# A nanobody against a Bacillota acyl carrier protein, step by step

A phenylalanine stands out on one helix of our target, an acyl carrier protein from Bacillota. Its aromatic ring has mixed company, with a methionine, a glutamate and an arginine close by. The binder facing it is a 122-residue nanobody.

Target sequence: MMSRKEIMDKIQDIFRNNFDDDTLIITESTSAQDIEDWDSFEQMRLIVAMEHEFKIKLDIRAVAALKDVGDMSRLIEKKLSIAQ

Starting nanobody: QVQLQESGGGSVQPGGSLTLSCAASGYPLSDLNMGWFRQAPGKENEGVAAISASDDLTTYADSVKGRFTISRDNAKDTVYLRMNSLKPEDTAIYYCASIVPGRRYYLPFAYWGQGTQVTVSS

A model of the two together, with the target as the first chain:
Amino acid sequence: MMSRKEIMDKIQDIFRNNFDDDTLIITESTSAQDIEDWDSFEQMRLIVAMEHEFKIKLDIRAVAALKDVGDMSRLIEKKLSIAQ
Amino acid sequence: QVQLQESGGGSVQPGGSLTLSCAASGYPLSDLNMGWFRQAPGKENEGVAAISASDDLTTYADSVKGRFTISRDNAKDTVYLRMNSLKPEDTAIYYCASIVPGRRYYLPFAYWGQGTQVTVSS
Repeated sequence: MMSRKEIMDKIQDIFRNNFDDDTLIITESTSAQDIEDWDSFEQMRLIVAMEHEFKIKLDIRAVAALKDVGDMSRLIEKKLSIAQ
Repeated sequence: QVQLQESGGGSVQPGGSLTLSCAASGYPLSDLNMGWFRQAPGKENEGVAAISASDDLTTYADSVKGRFTISRDNAKDTVYLRMNSLKPEDTAIYYCASIVPGRRYYLPFAYWGQGTQVTVSS
């Protein structure tokens, strides 16, 4: 089973690729208020990238209710555990 | 403020095509990020496609990539979802949604249409 750290490392790579910024640092407390370009279009791109990377499906309403990346990583972890 | 009205839904056989339309009013379409979403009974609300306001970048869910195309016509204030090679799994209510640029992004889609039904069955 993928660890929380491994999930966070993959999320880091997804964010850096999505925003084309190899210096971007993502923590569990990172939210849309911390990244100027993180609008609704970029949110959709991030969701698609996460679904592809982790082989899961994310409910868009559940994602919209999350406060930060830490909540996102917990949702992903839960989806991965339900898958097996 | 922003009002969205979907149209173009209907019943089609597997392998068929439909084009959905989303008419926007109350705000210039050229200033809106737009997305299509769908939900089947008892299933999750999933993102289908999105198009950016500023540079018309698009993104698609893996399940529809290569089959669906999102586009916009700012002169008509309309966003389209062209759906080809339809499968029974595409059966759902399809919604368009938008957010006004410059708003806080923890509410990623602030304005939603009422939905249009797409049914794919033989």

Every structure and binding outcome here is computed, not measured. Residues are numbered sequentially along each chain, without an antibody numbering scheme.

That phenylalanine is target Phe41, and at the start it touches binder Asn33 in CDR1 and Ala50, Ser52, Leu57 and Thr59 in CDR2. CDR3 meets target Ser40, Gln43 and Ala64, while the framework lies against target Asp59 and Ile60. Each step makes one or more substitutions in the template, meaning the best design so far.

## Y105P

Is the Y105P variant predicted to bind more strongly? No, it appears comparable. In CDR3, Tyr105 only grazes target Ala32, Trp38, Asp39 and Ser40, and proline settles against Ala32. The aromatic ring seems to contribute little, and the template stays as it is.

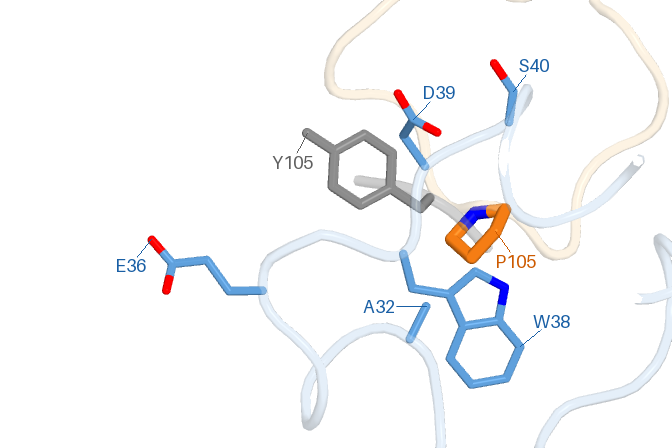
Y105P near target Ala32, Trp38, Asp39 and Ser40, with the old side chain gray, the new one orange and target residues blue. Throughout, dashed lines are the polar contacts of just the one model drawn; only those that persist from model to model count as bonds in the text.

## L57F

Is L57F an upgrade? No, it is a predicted downgrade. Leu57 in CDR2 rests on target Phe41. Pairing two aromatic rings sounds reasonable, but the variant cannot be placed reliably on the target, so there are no new contacts to explain the loss. Leucine stays.

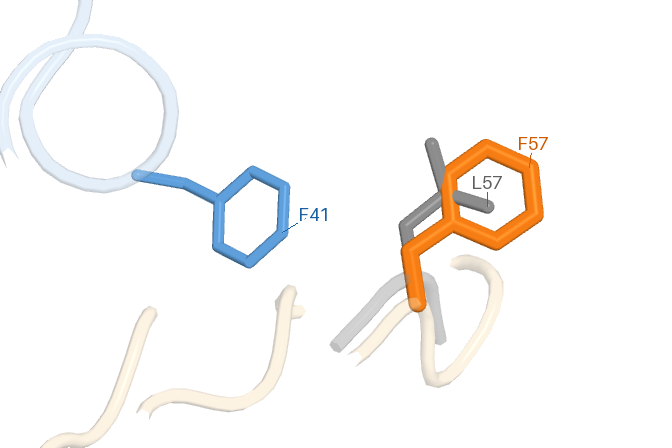
L57F beside target Phe41.

## S54R/P108L

Weaker or stronger: the binder with S54R/P108L? Stronger, by prediction. Position 54 in CDR2 makes no lasting target contact as serine or arginine. In CDR3, Pro108 touches target Gln43 and Ala64, whereas leucine keeps only Gln43. These contacts do not explain the gain, and neither substitution can claim it alone. Both enter the template.

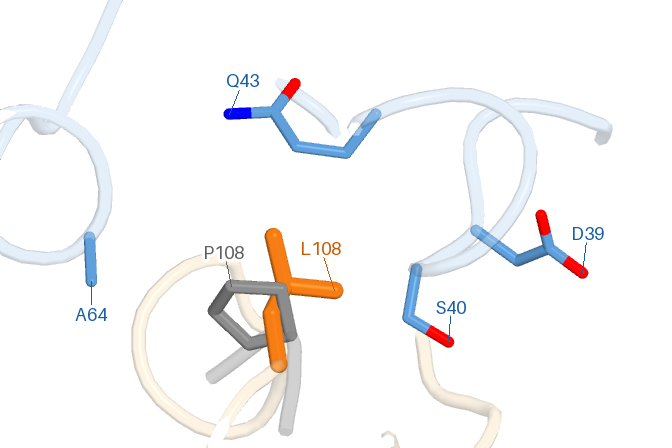
P108L with target Asp39, Ser40, Gln43 and Ala64.

## Y105P on the new template

Does Y105P now reduce how well the binder holds on? No, the modelled hold is about the same. Binder Tyr105 here lies against target Trp38, Leu66 and Lys67, while proline meets Ala32, Trp38 and Asp39. One patch of contact apparently serves as well as the other, and tyrosine remains.

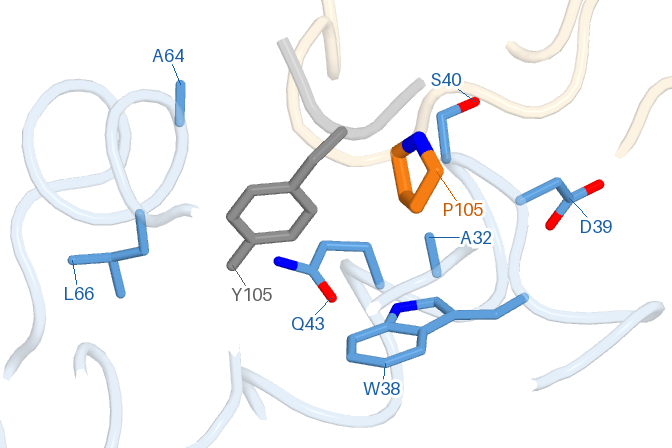
Y105P among target Ala32, Trp38, Asp39 and Leu66.

## L57R

How should L57R rank against the template? Above it in predicted binding. Arginine preserves leucine's contact with target Phe41 and adds a salt bridge to target Glu42. Its hydrocarbon stem suits the ring, and its charged tip suits the neighboring acid.

That pairing seems to outweigh both the nearby positive charge of target Arg45 and a lost contact between binder Trp112 and target Ile60. Arg57 is carried forward.

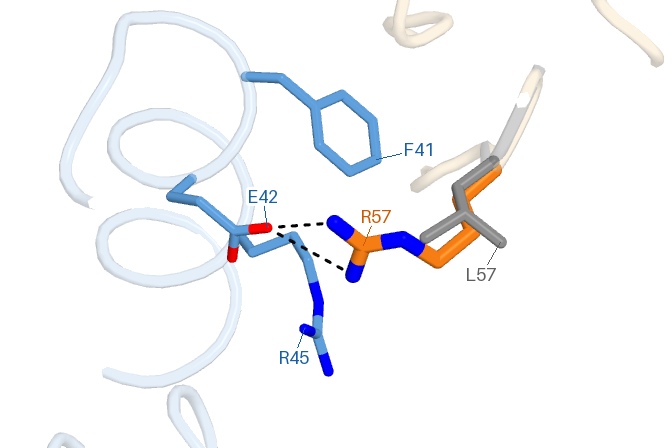
L57R with target Phe41, Glu42 and Arg45.

## S52G/R57S

Put plainly, does S52G/R57S help or harm binding? It is predicted to harm it. In CDR2, Gly52 scarcely reaches target Phe41, where serine sits against the ring. Ser57 still touches Phe41 but gives up the salt bridge to target Glu42.

The binder also shifts. Its Leu108 gains target Ser40 and Gln43, but its Leu107 leaves Gln43 and its Asn33 loses a hydrogen bond to target Asp39. Either substitution could be responsible, and neither is kept.

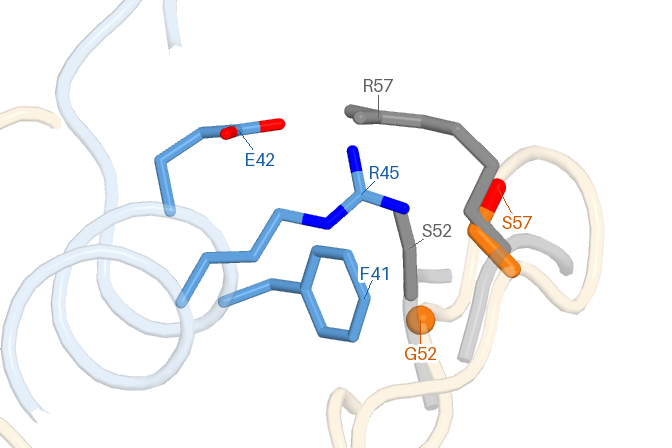
S52G/R57S near target Phe41, Glu42 and Arg45.

## I99L/P101L/L107T

Is the I99L/P101L/L107T variant predicted to bind more strongly? Yes, it appears to. All three positions are in CDR3. Ile99 rests against target Ser40, and Leu99 makes a backbone hydrogen bond to it. Pro101 has no stable partner, whereas Leu101 reaches target Trp38, Asp39, Ser40 and Gln43. Position 107 trades target Trp38 and Gln43 for Ala64.

Elsewhere, binder Asn33 gains contact with target Phe41, and binder Tyr106 with target Lys67 and Asp68. Leu101 plausibly takes over the surface that Leu107 vacates and covers more besides, but the credit belongs to the set. All three join the template.

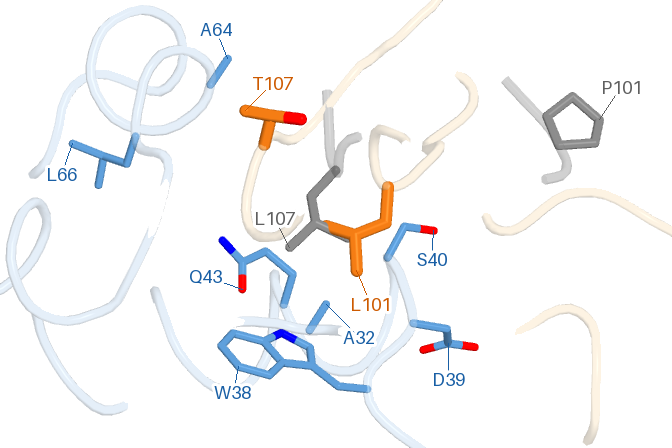
P101L and L107T near target Trp38, Asp39, Ser40, Gln43 and Ala64, with the old binder laid onto the new pose.

## A50E/R57K/V100I

Is A50E/R57K/V100I an upgrade? No, the prediction is a steep downgrade. In the template, Ala50 touches target Phe41 and Met44, Arg57 pairs with target Glu42, and Val100 in CDR3 brushes target Ser40. The variant has no trustworthy bound structure. Burying a glutamate against nonpolar side chains could be costly, though that is only a guess when three residues change together. The template stands.

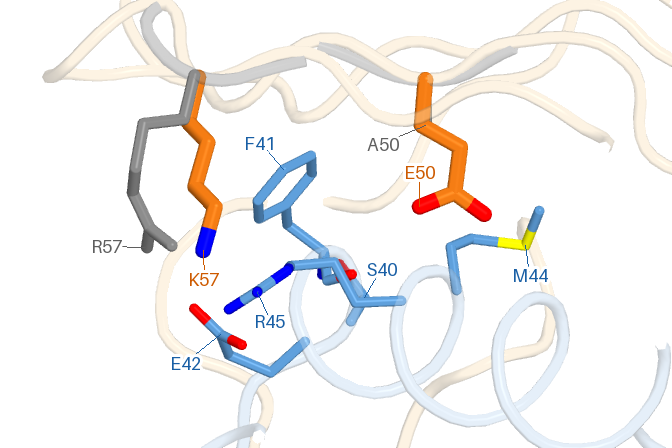
A50E and R57K near target Phe41, Glu42, Met44 and Arg45, with the variant laid onto the earlier design's pose.

## S52D/Y106W/L108S

Weaker or stronger with S52D/Y106W/L108S? Weaker, as computed. Asp52 keeps serine's contact with target Phe41 but brings a negative charge close to target Asp39 and Glu42. In CDR3, Trp106 covers much of the same surface as tyrosine, including target Trp38, Leu66 and Met72, and hydrogen bonds to the Val63 backbone instead of Gln43. Position 108 swaps target Ser40 and Ile60 for Ala64.

Binder Arg103 gains contacts with target Glu36 and Trp38, while binder Leu99 loses its hydrogen bond. Charge repulsion is a plausible cause of the decline, but it is not tested alone. None of the three is kept.

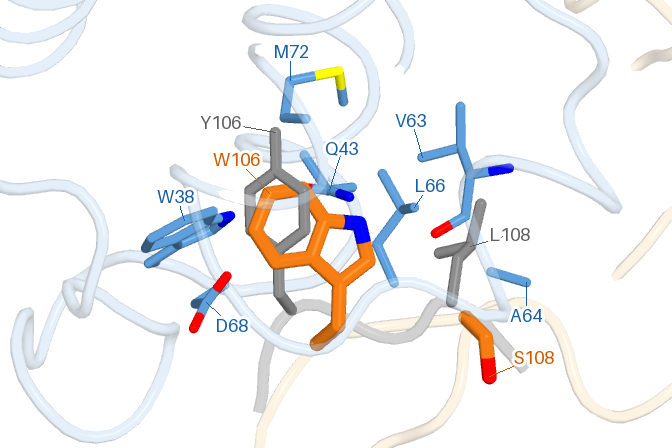
Y106W and L108S among target Trp38, Gln43, Val63, Ala64, Leu66 and Met72.

## Y105R

Does Y105R loosen the binder's hold? No, the predicted hold hardly changes. Binder Tyr105 now rests on target Ala32 and Gln33, and arginine merely skims Ser31 and Ala32. The tyrosine's contacts look dispensable, but with nothing gained the template is unchanged.

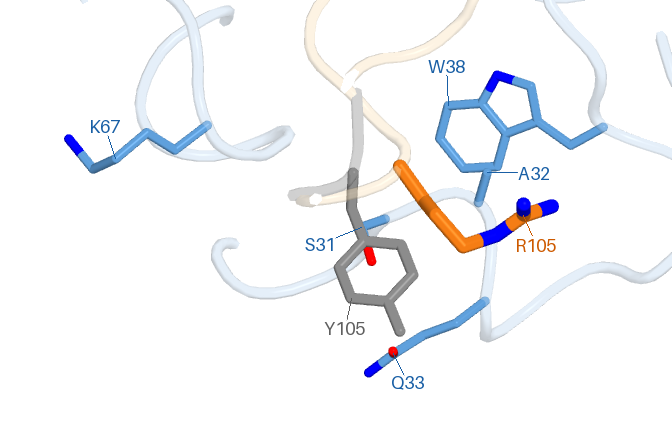
Y105R near target Ser31, Ala32 and Gln33.

## L108I

Where does L108I rank against the template? Level with it in modelled binding. Binder Leu108 contacts target Ser40 and Ile60, while isoleucine meets Gln43 and Met44. These equally sized nonpolar side chains seem to find equally useful resting places. Leucine stays.

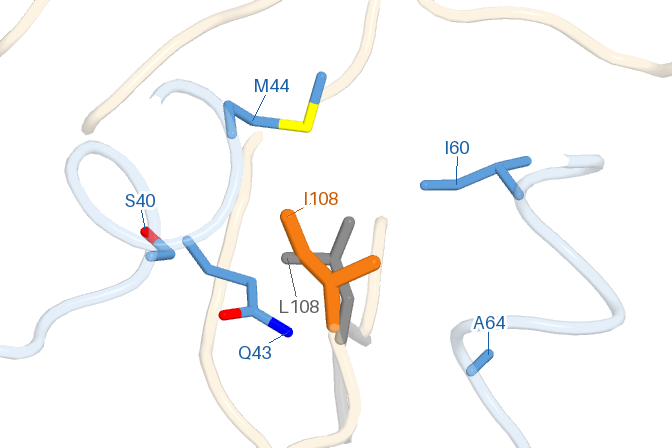
L108I with target Ser40, Gln43, Met44 and Ile60.

## Y105F

Does Y105F help or harm? Neither, really, according to the prediction. Without its hydroxyl, the binder's ring leaves target Ala32 and Gln33 for Lys67. As with proline and arginine, the contacts move and the outcome does not, which suggests a tolerant position. The template keeps Tyr105.

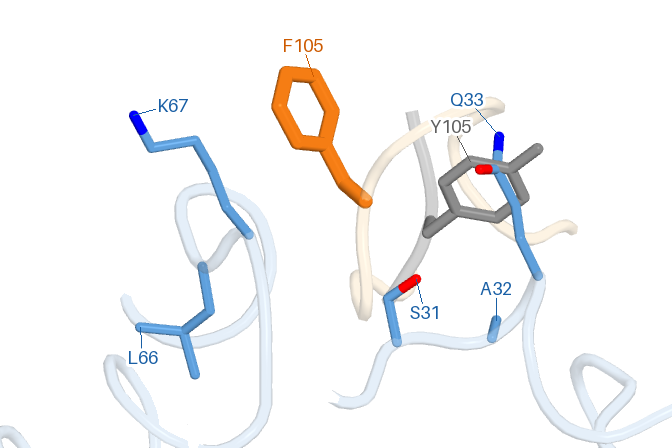
Y105F near target Ala32, Gln33 and Lys67.

## S52V

Is the S52V variant predicted to bind more strongly? No, it appears to bind far more weakly. Binder Ser52 sits against target Phe41, and with valine no dependable binding arrangement emerges. Valine branches close to the backbone and lacks a hydroxyl, so it may crowd the ring or unsettle CDR2. Serine is retained.

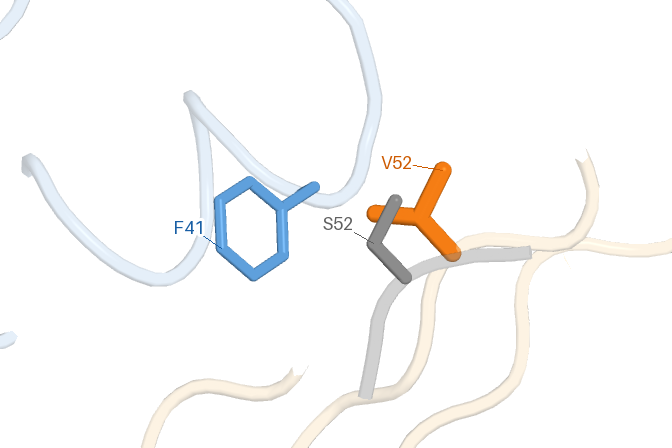
S52V beside target Phe41.

## S52R

Is S52R an upgrade? No, a computed downgrade. Arginine maintains the contact with target Phe41 and forms a salt bridge to target Glu42, but binder Asn33 loses its own contact with the ring. The template already pairs Arg57 with that glutamate, so another partner may add little. Arginine's flexibility might explain why it costs less than the smaller, branched valine. Ser52 stays.

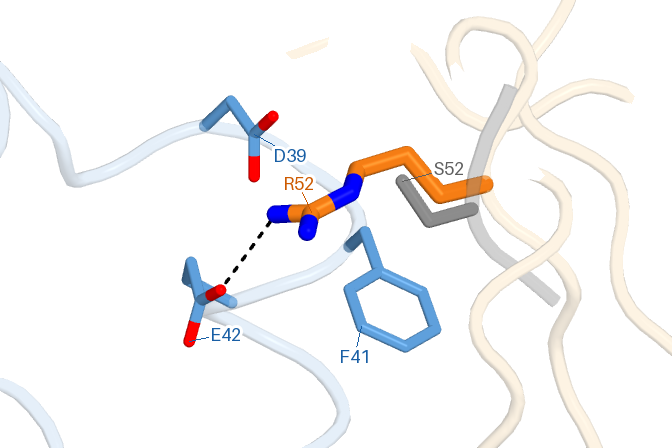
S52R with target Asp39, Phe41 and Glu42.

## A50Y

Weaker or stronger: the binder with A50Y? Stronger, in the prediction. Ala50 in CDR2 touches target Phe41 and Met44. Tyrosine keeps both and extends to Val48, one turn farther along the helix. These three form a nonpolar stripe that a large ring probably covers better than a methyl group can.

Binder Tyr106 also takes over target Ala32 and Gln33 from Tyr105. In the framework, Phe37 loses target Met44 and Glu44 comes near the like-charged target Asp59. The balance is still favorable, and Tyr50 joins the template.

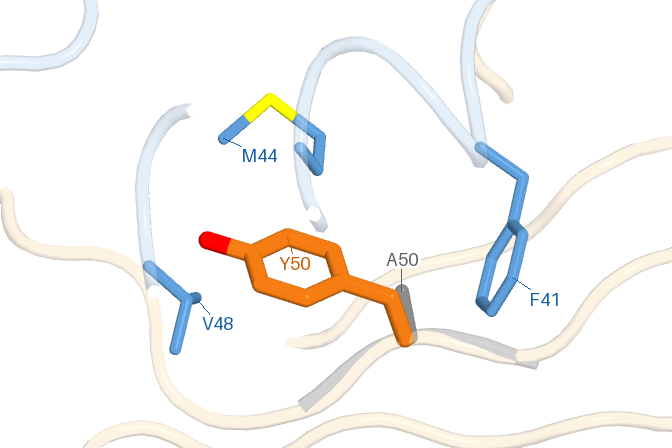
A50Y with target Phe41, Met44 and Val48.

## I51W/R57K/L101V

Does I51W/R57K/L101V reduce the binder's hold? Yes, the expected hold drops sharply. Position 51 in CDR2 only brushes target Phe41, before and after. Lys57 stays on that ring and near target Arg45, but lacks arginine's salt bridge to Glu42. In CDR3, Leu101 spans target Trp38, Asp39, Ser40 and Gln43, while the shorter valine just grazes Asp39.

The binder shifts too, and its Arg54 now pairs with target Glu42, although its Asp55 comes near the same acid. Binder Asn33 loses target Phe41, Tyr50 loses target Val48, and Leu99 loses its hydrogen bond. The damage cannot be assigned to one substitution, and all are dropped.

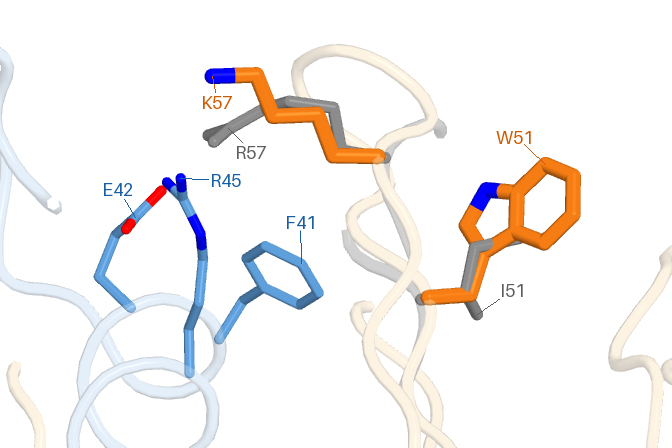
I51W and R57K near target Phe41, Glu42 and Arg45.

## S52V alongside Tyr50

How does S52V rank against the template that carries Tyr50? Far below it in predicted binding. Binder Ser52 still lies against target Phe41, and the valine variant again cannot be positioned with confidence. The added reach at position 50 evidently does not compensate, and serine remains.

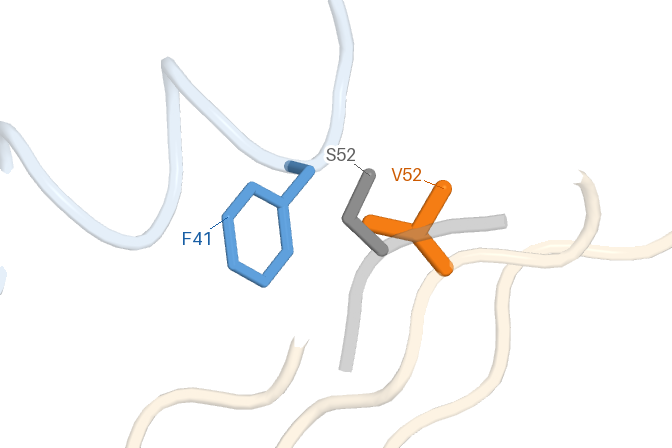
S52V next to target Phe41.

## A50Y/S54R/L57R/I99L/P101L/L107T/P108L

The best design carries these seven substitutions. It is predicted to bind far better than the starting nanobody, and its interface is modelled with confidence.

Final sequence: QVQLQESGGGSVQPGGSLTLSCAASGYPLSDLNMGWFRQAPGKENEGVAYISARDDRTTYADSVKGRFTISRDNAKDTVYLRMNSLKPEDTAIYYCASLVLGRRYYTLFAYWGQGTQVTVSS

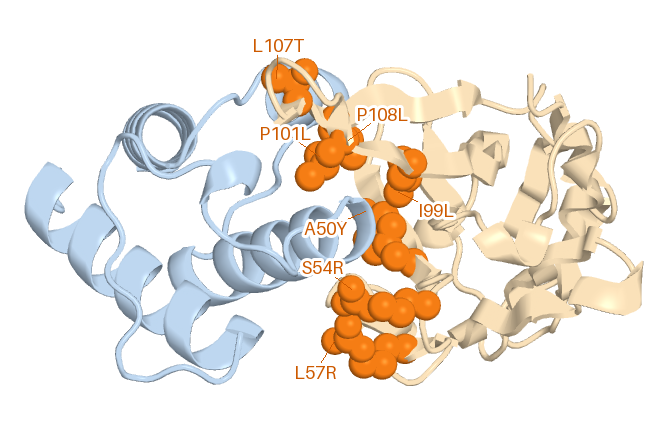
The whole final complex, with the target pale blue, the binder pale orange and the side chains that differ from the start as orange spheres.

## What this target wants from a binder

The predictions favor a binder that surrounds target Phe41 and matches the chemistry on either side. In CDR2, that means tyrosine at 50 to extend along target Met44 and Val48, a small serine at 52 beside the ring, and arginine at 57 to touch the ring while pairing with target Glu42. Binder Asn33 and Thr59 complete the enclosure, with Asn33 hydrogen bonding to target Asp39 and Ser40.

In CDR3, they favor Leu99, Leu101 and Thr107 as a group, with the nonpolar Leu101 spread over target Trp38, Asp39, Ser40 and Gln43. Leucine and isoleucine serve about equally at 108, and position 105 tolerates every replacement tried. The framework supplies contacts that no substitution tests directly: aromatic Phe37 and Trp112 on target Ile60, backbone hydrogen bonds from Asn45, acidic Glu44 and Glu46 paired with target Lys79 and Lys57, and Asp62 bonded to target His52.

The clearest thing to avoid is replacing binder Ser52, especially with valine, and phenylalanine at 57 is also disfavored. Acids at 50 or 52, serine or lysine at 57, and valine at 101 appear only in losing combinations, so the predictions advise caution without convicting any one of them.